An arginine sits on a loop of the target, a cupin type-2 domain-containing protein from Chloroflexota, offering a positive charge within a site that also contains tryptophans, exposed backbone and a proline. A 91-residue helical minibinder meets this site mainly through its first two helices. All structures and binding effects described here are computed predictions, and none was measured in an experiment.

Target sequence: MPTMQYVRREQSARARSESDIFIGQVSSQMLNANPQYRVSEVAFSAGGRTKWHTHTFHQVLVITEGRGVVATEDEERHVTPGDVLYIEPGTRHWHGAEPDAAMTHLSLNGEGETSW

Starting binder: MKKKITKREAYRAYNELLDELEKDPDLNDVANDIVEVFNILVKNPGIKEKTYEAFYNALSGKLEDEELKKLLKRFFDFVKENREELKEIFR

Predicted structure:
Amino acid sequence: MPTMQYVRREQSARARSESDIFIGQVSSQMLNANPQYRVSEVAFSAGGRTKWHTHTFHQVLVITEGRGVVATEDEERHVTPGDVLYIEPGTRHWHGAEPDAAMTHLSLNGEGETSW
Amino acid sequence: MKKKITKREAYRAYNELLDELEKDPDLNDVANDIVEVFNILVKNPGIKEKTYEAFYNALSGKLEDEELKKLLKRFFDFVKENREELKEIFR
């Protein structure tokens, strides 16, 4: 039966990630359970970031707190709250916090895999 | 004549090192150490120069690739040589 899912974003609900994709301290909270449209919040401690990686799915990043960087092979963009980035499937990229500031973003991910 | 470094130059030095370290999963601990050590050093420019050497020796001892050791040395020299500006940049 179709319905609505509700989750409040809470710092205390974030769990520290031990994934090999991350450098530094990173935590996250899943905000829904729909595999076709996965929504999560990811918080990077200062200087933390992802490794370079690709997705087979479409990704949207919405910056909600702090200062960060989203980089592709062609561009390095410094980001602040309110910035929205669309990352096409197959695009090599990394993202994370600036070395002196934390950063938090929402990730809206399609269905698929991540490779690094 | 020594030019003042920019915030962008400092970010590039930091992230170029991390870019190289991430290529080898066996070096993840070194990459994580760099995140922490960089924070310590930029916030404490009064640390004695021999401490920079000690951090370099400790981390380089975990590396086998001579080109990575050279990159690591340049990173620590960059942080040491610009320590007063880095504190102001990353205040």

The arginine is target R49, which forms salt bridges with binder D19 and E22. Earlier in helix 1, binder N15 lies against target W94, while binder Y11 and Y14 rest on target P99. From helix 2, binder N28 hydrogen-bonds to target D20 and K51. Each variant is made from the running best, initially this design, and its mutations are kept only if the prediction improves.

The variant N15Q+G61P is expected to be a weaker binder than the start. Glutamine preserves the hydrogen bond to target R49 and the packing against W94, though binder L18 loses touch with target I23. Position 61 lies away from the interface in helix 3, where proline may disturb the fold.

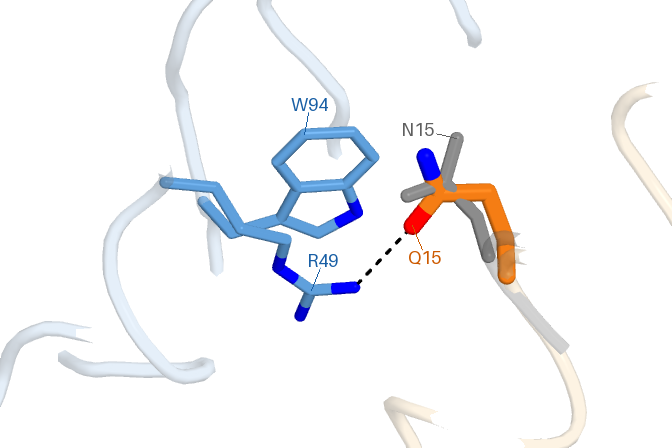
N15Q is shown with the old side chain in gray, the new one in orange, and target R49 and W94 in blue. These views use one predicted model apiece and draw its polar contacts as dashes; some don't hold up in repeat predictions, and the text doesn't count them.

K7R+N15V+D19S+F90L is also predicted to bind more weakly. Valine cannot hydrogen-bond to target R49 as asparagine did, and serine keeps a bond to target W52 but gives up the R49 salt bridge. Binder R7 switches its salt bridge from target D100 to E98, and binder L90 leaves target P99. Stripping partners from R49 is one plausible cost.

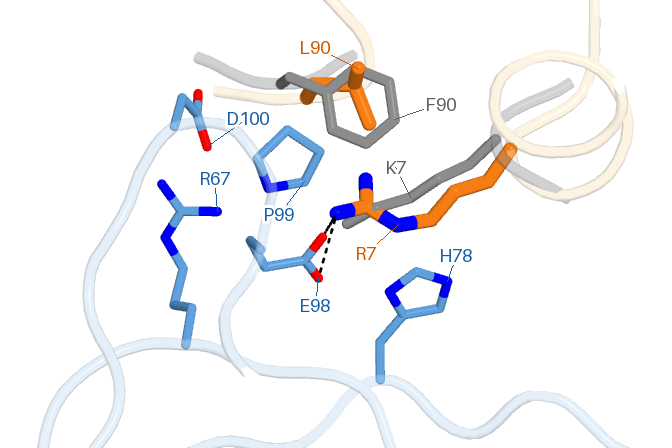
K7R and F90L appear near target R67, H78, E98 and D100, with the old binder laid onto the new pose.

With Y11F+L86I, expected binding is about the same, so neither mutation is kept. Without its hydroxyl, the ring still touches target H78 and P99 and trades E98 for V69 and W94, which suggests that the hydroxyl is dispensable. Position 86 makes no lasting contact.

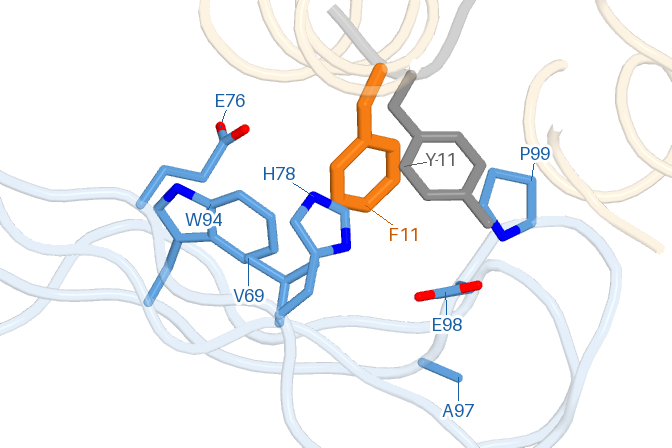
Y11F is shown among target V69, H78, W94, E98 and P99.

Y14V+L18I is expected to be a much weaker binder. Binder Y14 had covered target G47 and P99 and bonded to the G47 backbone, while binder L18 lay against target I23 and R49. The variant cannot be placed reliably on the target. Valine lacks the reach of tyrosine, and both replacements branch close to the backbone, which may suit the helix poorly.

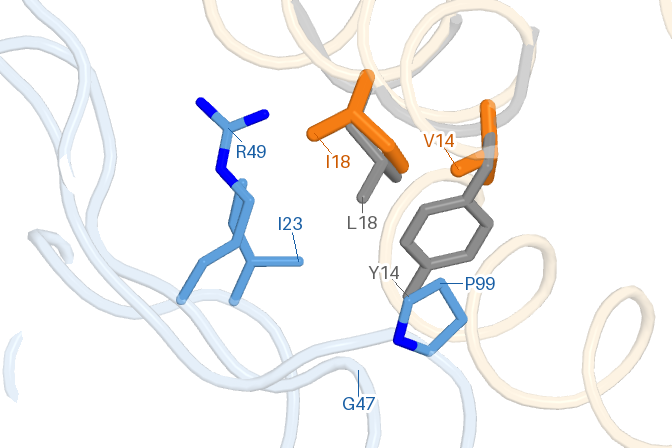
Y14V and L18I are drawn with target I23, G47, R49 and P99.

For Y11W+Y14R+N28E+N32D, the prediction is again much weaker binding. Binder W11 still packs broadly, and D32 retains the bond to the target G24 backbone. Binder R14, however, keeps only tyrosine's hydrogen bond and loses its packing, and E28 forfeits the bonds to target D20 and K51. Either loss could contribute.

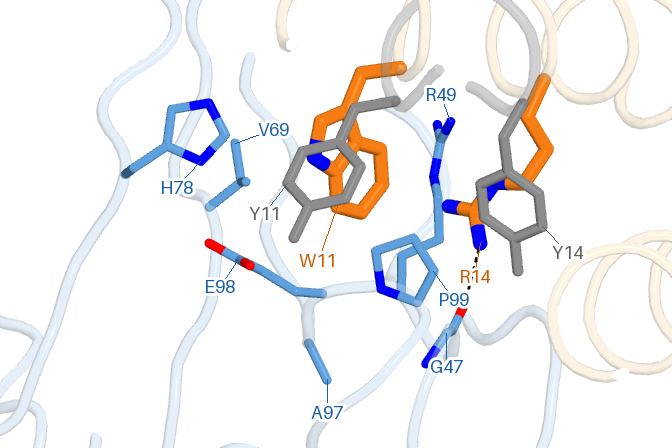
Y11W and Y14R appear beside target G47, V69, E98 and P99.

N15Q+V42I+P45G leaves predicted binding essentially unchanged and is set aside. Glutamine again makes asparagine's contacts, and position 45 stays off the target. The larger I42 reaches target P99 and D100, perhaps offsetting contacts lost by binder Y14 and L18.

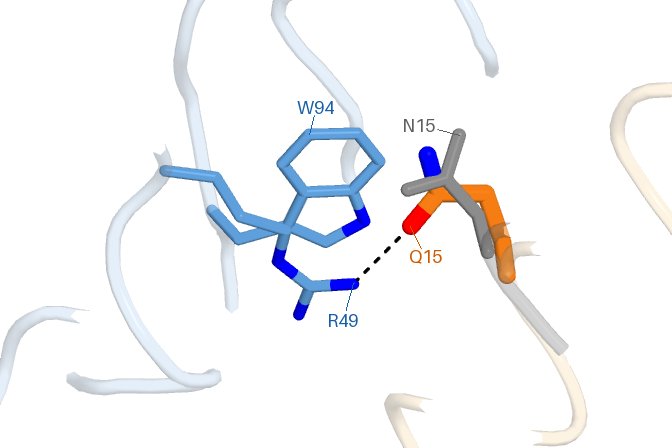
N15Q is drawn with target R49 and W94.

A much weaker binder is expected from K7H+N15Q+A31P. No dependable complex emerges. Histidine replaces a lysine that paired with target D100, and proline enters helix 2 beside target I23. Since N15Q was tolerated in the previous variant, suspicion falls on the other mutations, particularly proline, which lacks the amide hydrogen a helix uses.

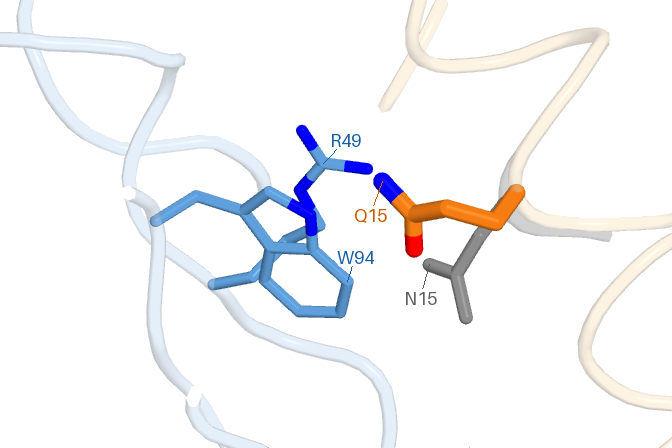
N15Q appears by target R49 and W94, with the variant laid onto the earlier pose.

N15D+E22I+V35Y is predicted to bind far more weakly. Its position on the target is uncertain, so only the old contacts offer clues. Isoleucine cannot reproduce the salt bridge from binder E22 to target R49 or its bond to the target W52 backbone. Tyrosine may also be too bulky where binder V35 met target G47.

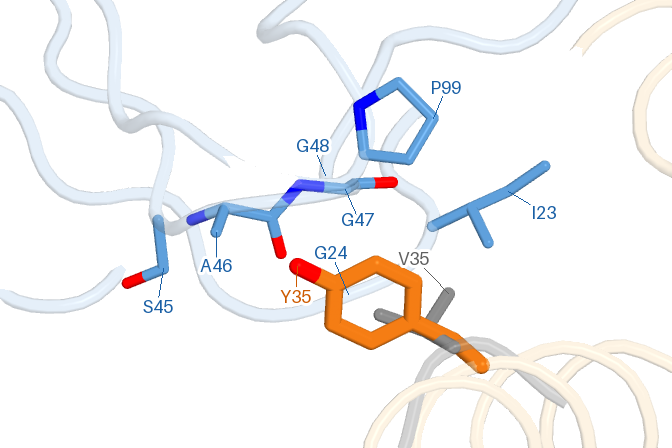
V35Y is overlaid on the earlier pose near target I23, G24, A46 and G47.

D19Y+E22Y is likewise expected to be a much weaker binder. Both carboxylates that paired with target R49 and bonded to W52 are gone, and the model finds no convincing fit. Large neutral rings apparently cannot stand in for this acidic pair.

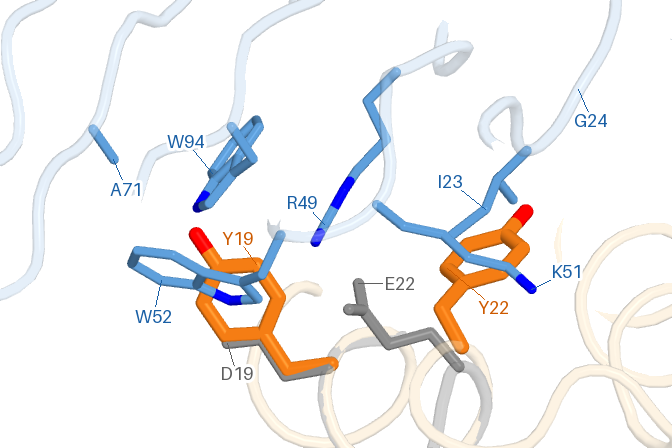
D19Y and E22Y are overlaid on the earlier pose beside target R49, K51 and W52.

Predicted binding falls sharply with Y11E+D19P+I89V. Glutamate replaces a packing ring with negative charge near target E98, while proline removes a salt bridge to target R49 and probably distorts helix 1. Binder I89 had only grazed target D100. Without a trustworthy complex, these explanations remain tentative.

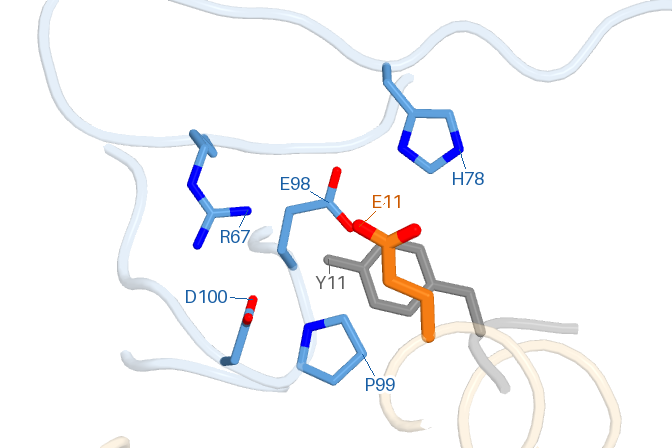
Y11E is shown with target R67, H78, E98, P99 and D100.

I5V+N15W+A31L+N32D is expected to be a stronger binder and becomes the running best. Binder W15 gives up the hydrogen bond to target R49 but spreads across target V69, E76 and W94. Binder L31 settles against target I23, which alanine hardly reached. D32 keeps the bond to target G24, and V5 stays off the interface. The added nonpolar contact plausibly outweighs the packing lost by binder L18 and the hydrogen bond lost by Y14.

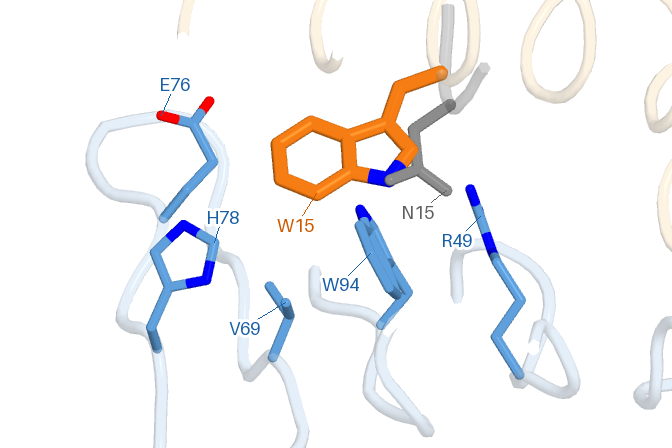
N15W is drawn among target R49, V69, E76, H78 and W94.

On this new background, E22R+N28S+N39H+F90W is predicted to be a much weaker binder. It has no well-defined placement. Arginine puts positive charge where glutamate faced target R49 and K51, so repulsion is likely, and serine may be too short to reach target D20 and K51. The other mutations alter residues that touched target P99.

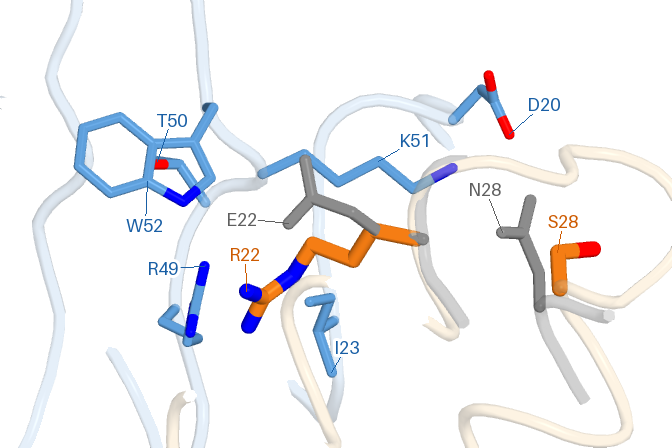
E22R and N28S are overlaid on the earlier pose near target D20, R49, K51 and W52.

R12K+L18V+D32E+F90I is expected to bind much more weakly. Each mutation preserves chemical class, yet no reliable complex results. Changes in length and shape may upset the binder's R12 salt bridge to target E76, its D32 bond to target G24, or its F90 packing against target P99 and D100.

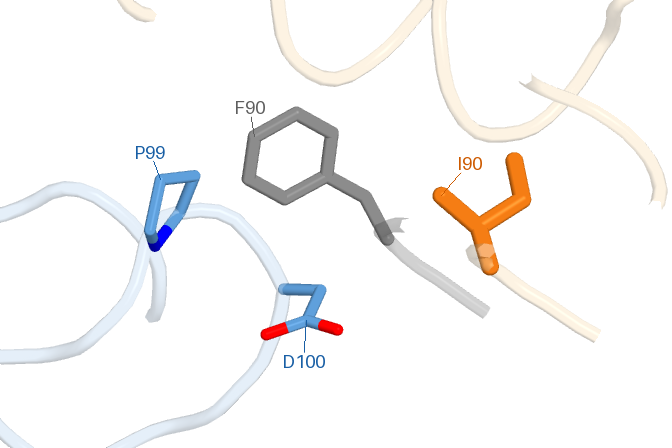
F90I is overlaid on the earlier pose beside target P99 and D100.

Y11R+R12K+D19E+D32K also yields a much weaker predicted binder. The ring against target H78 and P99 disappears, the charge beside target G24 reverses, and the partners of target E76 and R49 change shape. The docking is too uncertain to single out a cause.

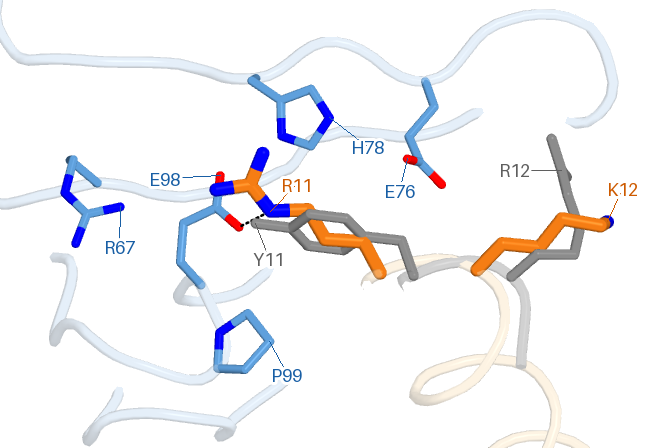
Y11R and R12K appear with target E76, H78, E98 and P99.

W15N+N39S+P45G+A54D is expected to be a weaker binder. Asparagine regains its bond to target R49 but abandons V69 and E76, and binder S39 loses a bond to the target P99 backbone. Positions 45 and 54 remain out of contact. The result supports tryptophan at position 15 without isolating it.

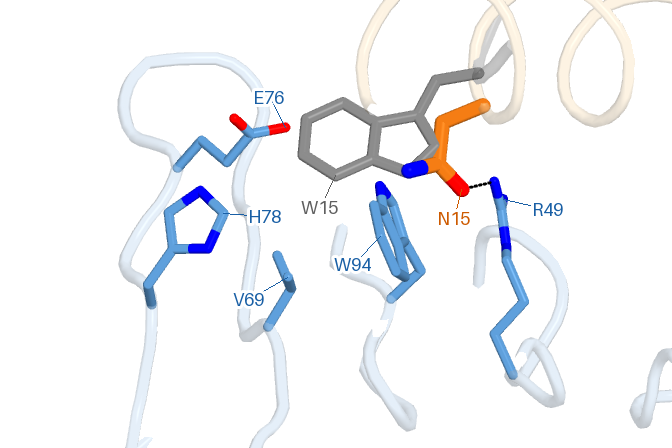
W15N is shown among target R49, V69, E76, H78 and W94.

N28D+K62R+R91K is predicted to bind about as well as the running best, which stays in place. Binder D28 gains a salt bridge to target K51 but sits near the negative target D20, so the effects may cancel. The binder K91 backbone bonds to target D100, and R62 has no stable contact.

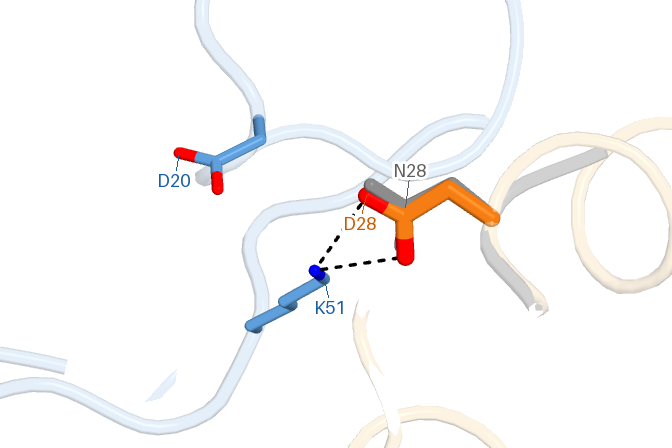
N28D is drawn with target D20 and K51.

Y11F+E16K+N39V is expected to be a stronger binder, and all its mutations are carried forward. Binder F11 loses its contacts with target H78 and E98 and rests on P99 and D100, while binder R8 takes up H78 and E98. Binder V39 exchanges a bond to the target P99 backbone for packing against target A46, and K16 makes no persistent contact. Because Y11F appeared earlier in a neutral variant, the gain may depend on its companions or the changed background.

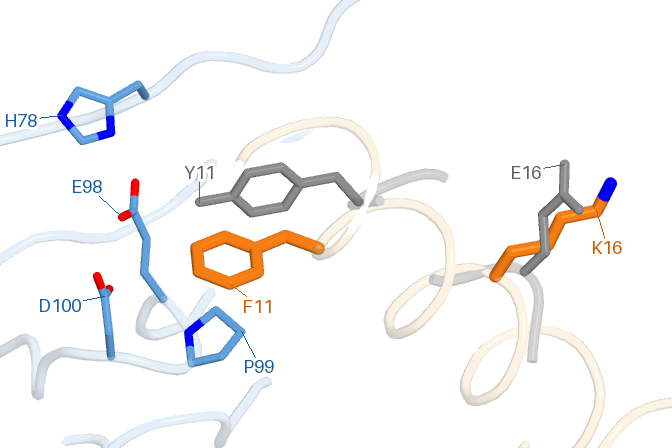
Y11F and E16K appear with target H78, E98, P99 and D100.

With P45G+D65E+L68Y, a much weaker binder is predicted. None of these positions touches the target steadily, before or after. Binder R12 and Y14 lose packing against target E76 and G47, respectively, but the contacts do not explain so large a drop.

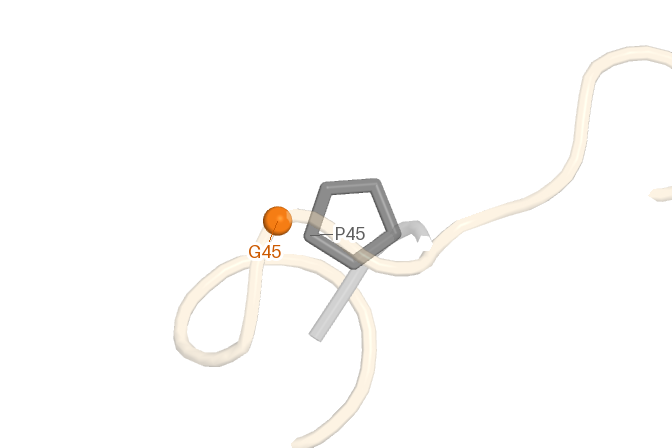
P45G is shown with no target residue close enough to draw.

A10I+V42L is expected to be a stronger binder and becomes the running best. Position 42 shifts from target D100 to P99, binder W15 also reaches P99, and binder I89 settles against D100. I10 has no regular target contact, so any effect of it is probably indirect. A closer fit around the target proline may explain the gain.

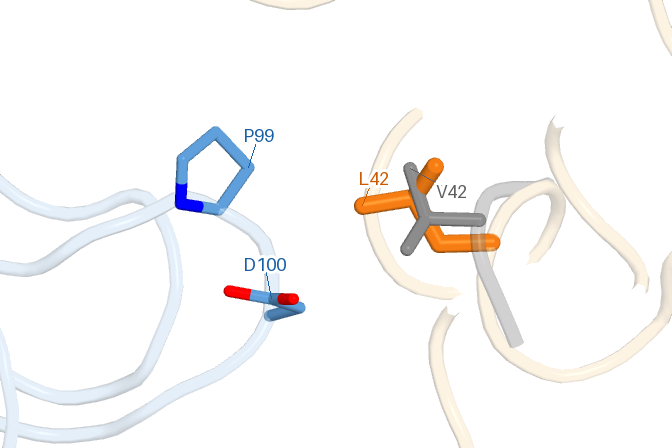
V42L is drawn beside target P99 and D100.

This design is the overall best. It carries I5V+A10I+Y11F+N15W+E16K+A31L+N32D+N39V+V42L and is expected to be a much stronger binder than the start.

Final binder: MKKKVTKREIFRAYWKLLDELEKDPDLNDVLDDIVEVFVILLKNPGIKEKTYEAFYNALSGKLEDEELKKLLKRFFDFVKENREELKEIFR

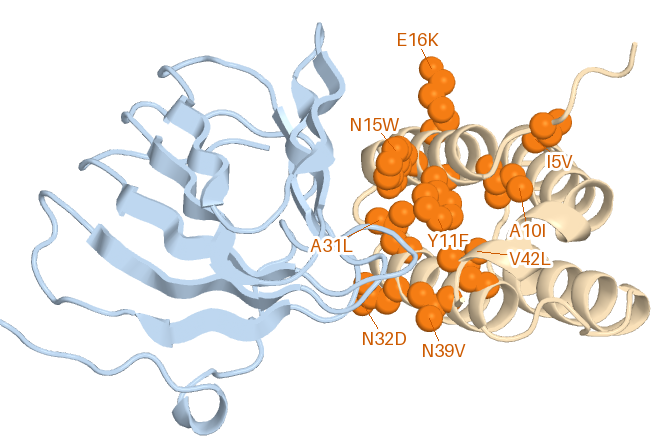
The final complex shows the target in pale blue and the binder in pale orange, with side chains that differ from the start as orange spheres.

Against this target, the predictions favor an acidic pair, binder D19 and E22, facing target R49 and W52. They favor tryptophan at binder position 15 over target V69, E76 and W94, and aromatic rings at positions 11 and 14 against target P99. Phenylalanine suffices at 11, while tyrosine at 14 also bonds to the target G47 backbone. On helix 2, the preferred design uses nonpolar side chains: L31 and V35 against target I23, V39 against target A46, and F38 and L42 against target P99. Binder R12, N28 and D32 supply polar links to target E76, K51 and the G24 backbone, respectively, and binder F90 rests on target D100.

The predictions disfavor variants that remove the acids facing target R49, replace the rings at 11 or 14 with small or charged side chains, or put proline in a helix. Because the mutations came in groups, these preferences are better supported as a pattern than as the effects of single residues.